Designing a minibinder against the protein component of ribonuclease P

The target is the ribonuclease P protein component from Bacillota, or possibly one domain of it: MIIIKNNKEYKSVYNCKDSISDYNIVLFVKKNNLGYNRFGFTAAKKIKLAVKRNIIRRRLKEIVRLNECNLKEGYDFVLMARVNAADSDYKSLEKSFFKLMKKKKMLKGDLNK

The starting design is a 63-residue minibinder: MRRLSRRELRERAREVYEDIREQGVLSPDISLQTVINFLAAFPEPVSEEDAENIYAYFIELVQ

Predicted structure:
Amino acid sequence: MIIIKNNKEYKSVYNCKDSISDYNIVLFVKKNNLGYNRFGFTAAKKIKLAVKRNIIRRRLKEIVRLNECNLKEGYDFVLMARVNAADSDYKSLEKSFFKLMKKKKMLKGDLNK
Amino acid sequence: MRRLSRRELRERAREVYEDIREQGVLSPDISLQTVINFLAAFPEPVSEEDAENIYAYFIELVQ
């Protein structure tokens, strides 16, 4: 799994026109010219406890690590935990991941209805 | 959609400012679109007019 490291690249992804969200996550997606995917993970600052923000980021990382092979290639993704997600468990975050990726038509070989 | 008060608009602008700053991407040229995208982190929807007013307060904070 390749992580977005450059603040300029993060800024570019955050400026995308077509971010989407559900209860748990805001998903930012931007096409890149690299032939592979890059990922960023963050949590809303209004989740006041740093421990909670860190736990959620780790869970989102693990979800992506296990499932990135199912994603279309050539995109930068940033996953931001919404304030609502402060107490969400792993399964809830995983469901949000698949729902949003399907809605953005980012899943390989699947119809992404 | 309920219009936000002046106090609520300023509070939301400050919250978005903190989020963008923590991401390390704060700069004077942050777009309205970026602020709109960060507003999505909050449960309550925001009208287009309120988003524009939040952006105006946000720009004041960056200055």
């Amino acid at each position: 799994m390749i992580i977005i490291k450059n603040n300029k690249e993060y800024k570019s992804v955050y400026n995308c026109k077509d971010s989407i969200s559900d209860y748990n996550i805001v998903l930012f997606v931007k096409k890149n010219n690299l032939g592979y995917n890059r990922f960023g993970f963050t949590a809303a600052k209004k989740i006041k406890l740093a421990v909670k923000r860190n736990i959620i980021r780790r869970r989102l990382k693990e979800i992506v690590r296990l499932n990135e092979c199912n994603l279309k290639e050539g995109y930068d993704f940033v996953l931001m935990a919404r304030v609502n997600a402060a107490d969400s468990d792993y399964k809830s975050l995983e469901k949000s991941f698949f729902k949003l990726m399907k809605k953005k038509k980012m899943l390989k070989g699947d119809l992404n209805k | 959609m309920r219009r936000l008060s002046r106090r609520e608009l300023r509070e939301r602008a400050r919250e978005v400012y903190e989020d963008i700053r923590e991401q390390g991407v704060l700069s004077p040229d942050i777009s309205l679109q970026t602020v709109i995208n960060f507003l999505a982190a909050f449960p309550e929807p925001v009208s287009e007019e309120d988003a524009e007013n939040i952006y105006a307060y946000f720009i004041e904070l960056v200055q």

The site includes a target helix carrying N7, Y10, K11, Y14 and N15, and strands offering the nonpolar V26, F28 and M80 alongside T42. Target loops add S19 and the basic K45, K46 and R82. The binder meets this surface with its first two helices and the loops that follow them. Every structure and binding effect described here is computed, not measured. Each step alters the running best, which at first is the starting design.

Carrying V25D and E48W, the binder is predicted to attach less firmly. Binder V25, in the loop after helix 1, rests against target N7, Y10, K11 and Y14, while binder E48 in helix 3 makes no steady contact. The variant has no reliable pose. Burying a charge at position 25 is a plausible cost, though the substitutions are not separated.

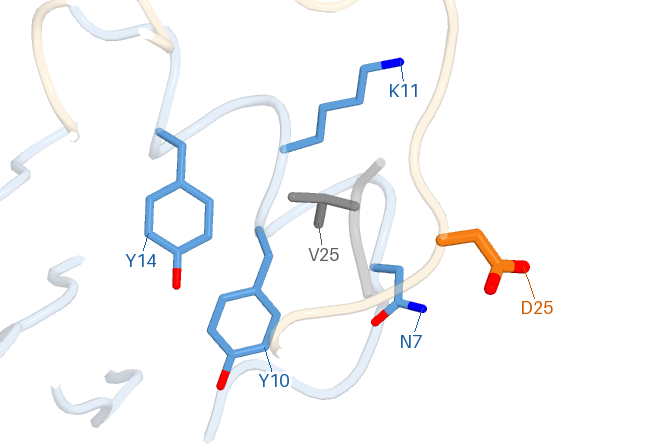
V25D, laid onto the earlier pose beside target N7, Y10, K11 and Y14, with the old side chain gray, the new one orange and target residues blue. These views use one predicted model apiece and draw its polar contacts as dashes; the description keeps to bonds found in a majority of the models.

For T34N, the computed call is worse binding. The threonine in helix 2 hydrogen-bonds to target N15. Asparagine can also make hydrogen bonds, but with a different reach, and it suits helices poorly. Either reason is conjecture, because the variant cannot be placed with confidence.

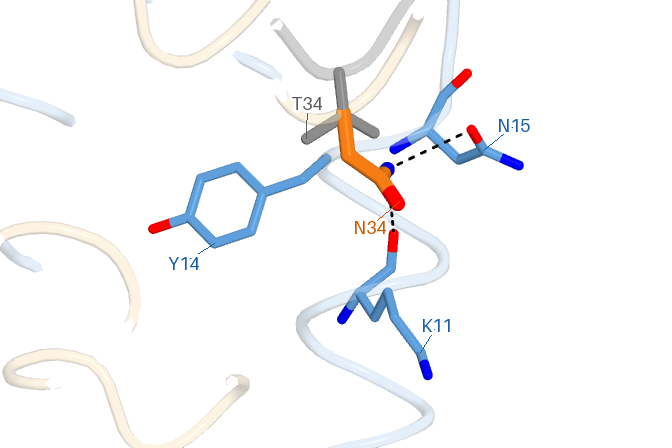
T34N beside target K11, Y14 and N15.

The modeling suggests that Q23M with F38W, versus the running best, loosens binding. Binder Q23 in helix 1 hydrogen-bonds to target Y14 and T42, and binder F38 in helix 2 lies against target Y14 and M80. Methionine lacks the amide and tryptophan may be too bulky, but the new pose is too uncertain to tell.

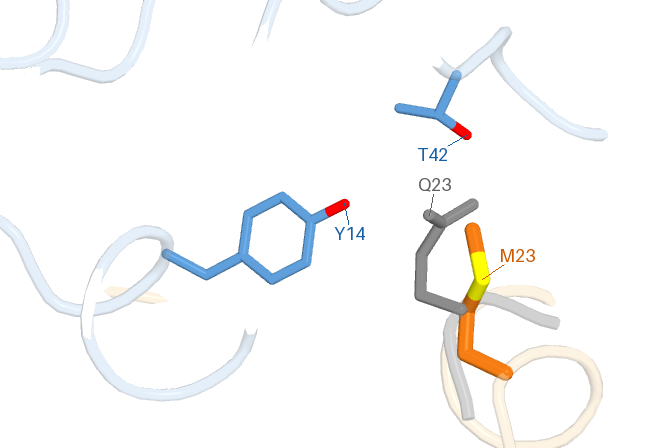
Q23M, laid onto the earlier pose beside target Y14 and T42.

As for D19E with F42D, the binder ends up binding better in the prediction, and this becomes the running best. In helix 1, position 19 trades a hydrogen bond to the target K45 backbone for packing against target A44. Loop position 42 goes from a backbone hydrogen bond with target R82 to a glancing touch. Binder Q23 gains contacts with target A43 and M80, while binder E15 lets go of target K46. These mixed changes single out neither substitution.

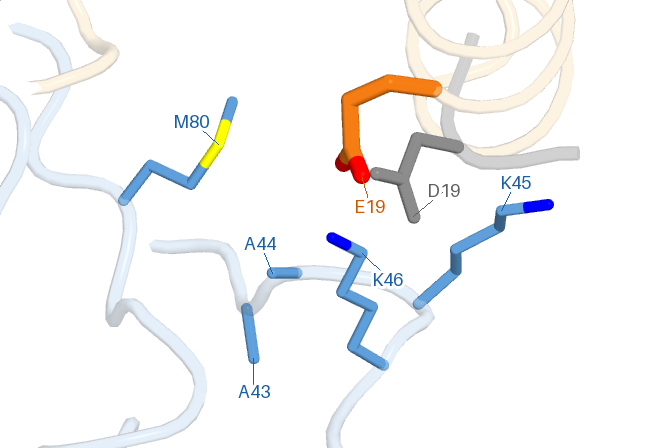
D19E beside target A43, A44, K45, K46 and M80.

Next is Q23L. Predicted call: it reduces binding. The glutamine hydrogen-bonds to target Y14, T42 and the A43 backbone. Leucine is similar in size but its side chain cannot make such bonds, and no dependable pose emerges, suggesting that this position needs a polar tip.

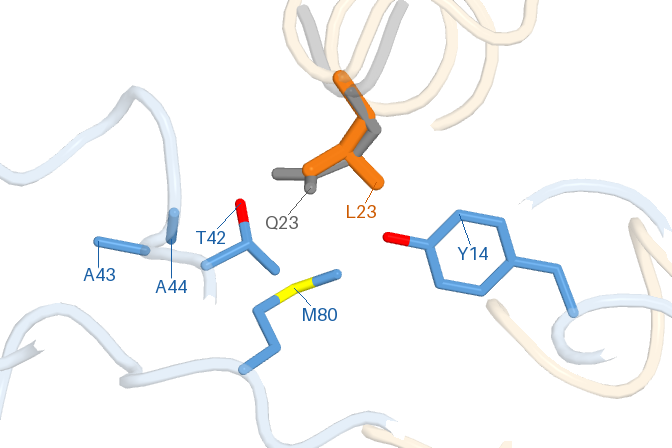
Q23L, laid onto the earlier pose beside target Y14, T42, A43, A44 and M80.

A change is made to the binder: A40K. The expected outcome is an improvement in binding, and it is kept. The alanine in helix 2 only grazes target S19 and S21. Lysine hydrogen-bonds to the side chain and backbone of target S19 and lies along target V26, while its own backbone bonds to target R82. Its long nonpolar stem and charged tip seem to suit this mixed patch, even though binder Q23 gives up some contacts.

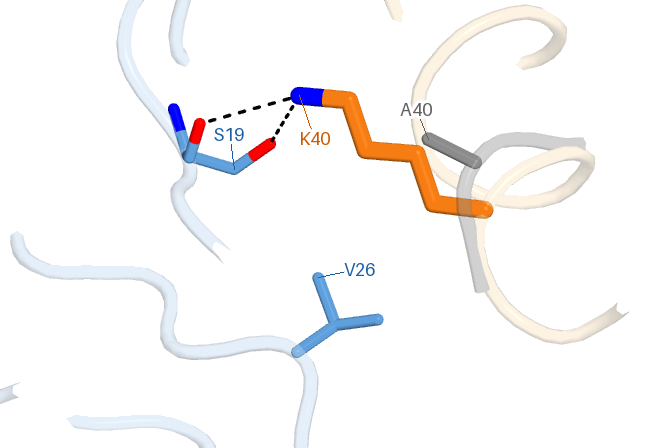
A40K beside target S19 and V26, with the old binder laid onto the new pose.

Carrying A41L, the binder is predicted to attach more firmly, giving a new running best. This helix 2 position keeps its backbone hydrogen bond to target V83, and leucine adds packing against target A44, M80 and R82. Filling space that alanine leaves open probably outweighs losses elsewhere, including the salt bridge from binder E22 to target K45.

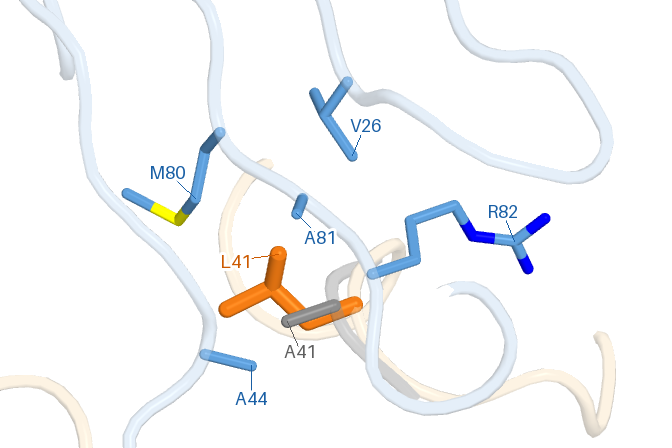
A41L beside target V26, A44, M80, A81 and R82.

For G24Q with L41F, the computed call is far worse binding. Loop position 24 keeps its backbone bond to target N7. Phenylalanine still meets target A44 and M80 but no longer R82. The contacts change too little to explain the drop; the ring may fit poorly, or the loop may need glycine's flexibility.

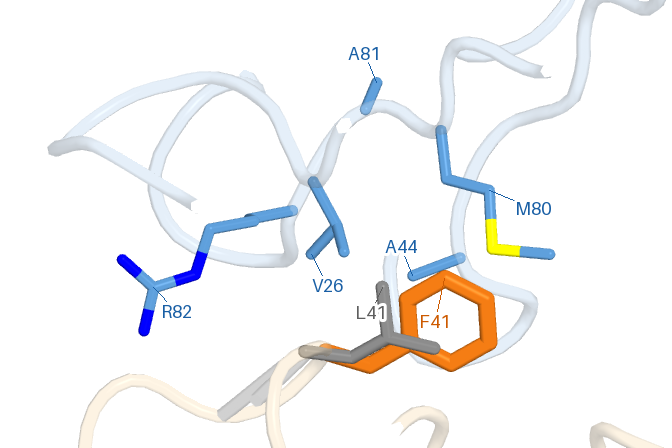
L41F beside target V26, A44, M80, A81 and R82.

The modeled complex suggests that L41G with D42Y greatly loosens binding. Glycine retains the backbone bond to target V83 but loses all of leucine's packing. Tyrosine lies against target K46, replacing the salt bridge that binder D42 makes in the running best. The emptied space at position 41 is the likelier cause, given what leucine adds alone.

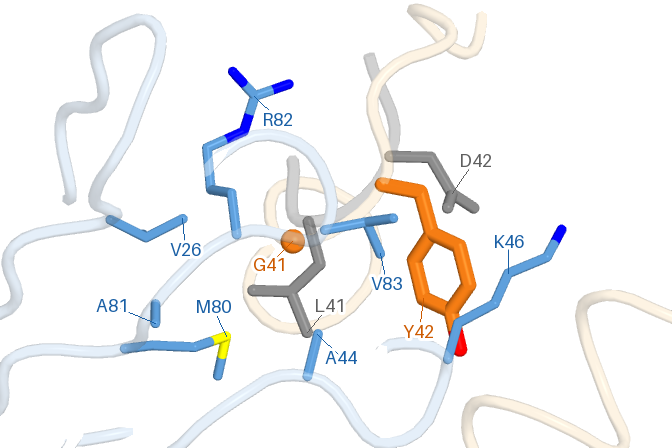
L41G and D42Y beside target V26, A44, K46, M80, A81, R82 and V83.

As for Q23E, the binder is predicted to bind about as well as before, so glutamine stays. Glutamate keeps the hydrogen bond to target T42 and loses the one to the target A43 backbone. It also bonds to target Y14, touches M80 and forms a salt bridge with K45. The cost of stripping water from a charge may cancel these gains.

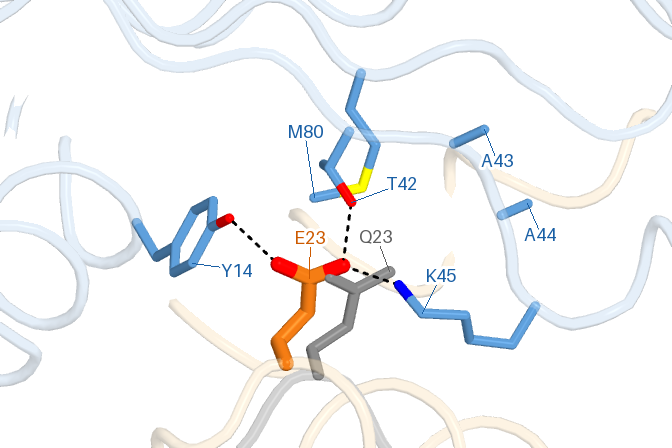
Q23E beside target Y14, T42, A43, A44, K45 and M80.

Now consider V25E with F38M. Predicted call: the pair sharply reduces binding. Valine's packing against target K11 and Y14 disappears, glutamate finds no steady partner, and binder G24 loses its bond to target N7. Methionine preserves phenylalanine's contacts with target Y14 and M80, so suspicion falls mainly on position 25.

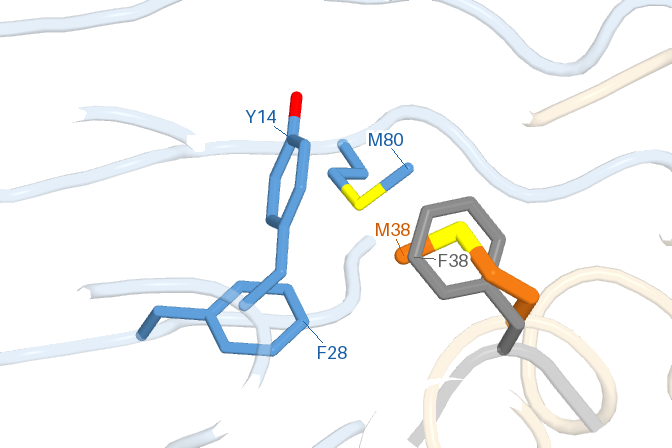
F38M beside target Y14, F28 and M80.

The binder receives E19W and T34M. The expected outcome is a steep decline in binding. Tryptophan still touches target K45 but loses glutamate's hydrogen bond to that backbone and its contact with target A44. Methionine exchanges the hydrogen bond to target N15 for packing against target K11, Y14 and N15. Bulk seems a poor replacement for these polar contacts, though either substitution could be responsible.

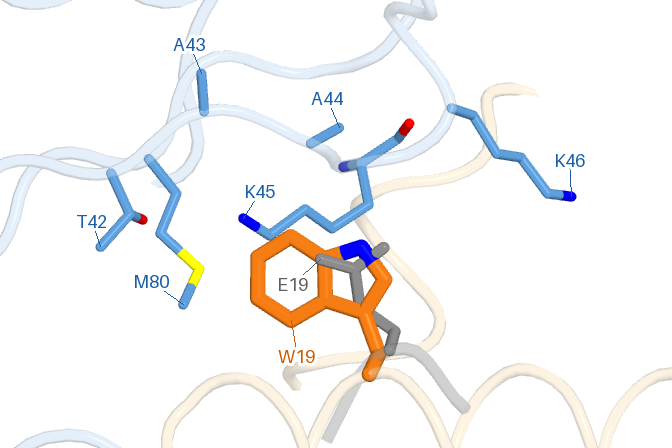
E19W beside target T42, A43, A44, K45, K46 and M80.

Carrying E15K and V25A, the binder is predicted to attach far less firmly. Reversing the charge in helix 1 removes a salt bridge to target K46. Alanine reaches target Y14 but no longer K11, which also loses its bonds to binder S27 and D29. Charge repulsion and a loosened loop may both contribute.

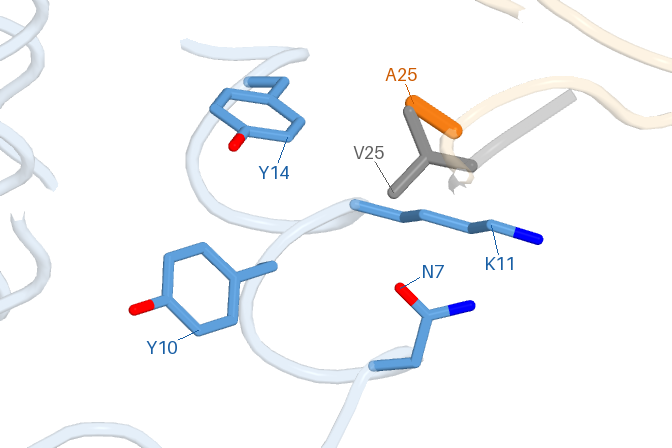
V25A beside target N7, Y10, K11 and Y14.

For Q23I with N37V, the computed call is far worse binding. Binder N37 in helix 2 hydrogen-bonds to target S19 and the backbones of target Y14 and C16, and rests on target F28. Binder Q23 bonds to target T42 and A43. The branched nonpolar replacements cannot supply these bonds, which may be why no trustworthy pose results.

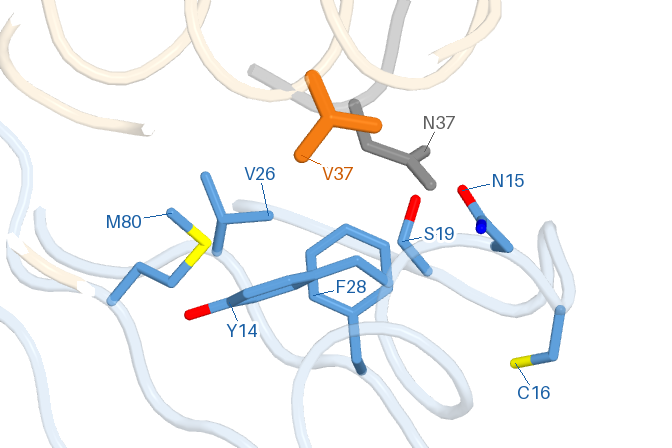
N37V beside target Y14, N15, C16, S19, V26, F28 and M80.

The modeled complex suggests that K40D with L41V loosens binding greatly. Aspartate still bonds to the side chain of target S19 but not to its backbone. Valine loses leucine's packing and the backbone bond to target V83, bonding to target R82 instead. Both new side chains may simply be too short.

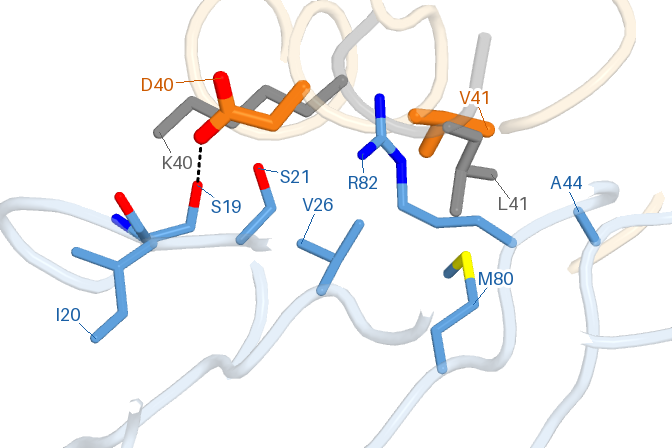
L41V and K40D beside target S19, I20, S21, V26, A44, M80 and R82.

As for K40Y, the binder ends up with much worse predicted binding. Tyrosine keeps the contacts with target V26 and R82 but loses the hydrogen bonds to target S19. Since this substitution stands alone, it suggests that lysine's polar tip matters beyond the packing of its stem.

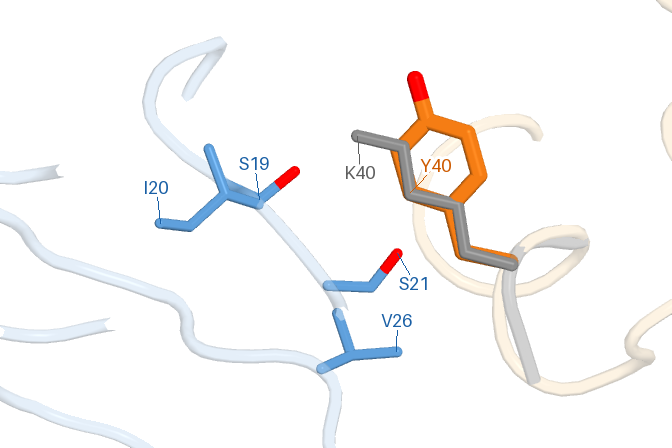
K40Y beside target S19, I20, S21 and V26.

Next come E22T and D42F. Predicted call: they enhance binding, and both are kept. Threonine in helix 1 rests against target K45 as glutamate does. Phenylalanine returns to position 42, exchanging the salt bridge with target K46 for packing against it, and keeps the backbone bond to target R82. Binder Q23 gains packing with target Y14 and M80, and binder V25 with target Y10. A snugger overall fit may explain the gain, but neither substitution can take sole credit.

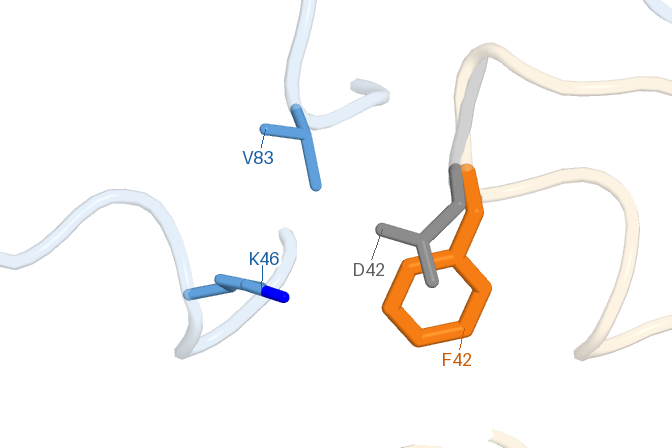
D42F beside target K46 and V83.

This design is the overall best, predicted to bind far better than the start, from which it differs by D19E, E22T, A40K and A41L: MRRLSRRELRERAREVYEEIRTQGVLSPDISLQTVINFLKLFPEPVSEEDAENIYAYFIELVQ

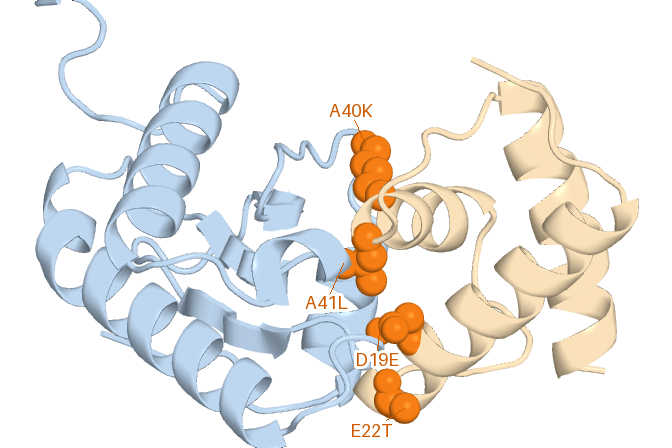
The final complex, with the target pale blue, the binder pale orange and side chains that differ from the start as orange spheres.

The predictions favor a binder whose helix 2 combines packing with well-placed hydrogen bonds. The clearest evidence supports lysine at 40, reaching target S19, and leucine at 41, filling the space by target A44, M80 and R82. Position 23 favors a polar side chain, glutamine or glutamate, near target Y14 and T42, and position 34 favors threonine facing target N15.

Paired substitutions give softer support for valine at 25 against the target helix, asparagine at 37 bonding to the target backbone, and glutamates at 15 and 19 near target K45 and K46. Binder F38 covers target Y14 and M80 but is never varied alone, and both phenylalanine and aspartate at 42 appear in improved designs. The predictions argue against replacing hydrogen-bonding side chains with nonpolar ones, charging or shrinking position 25, placing a positive charge at 15, or exchanging the leucine at 41 for something smaller or aromatic.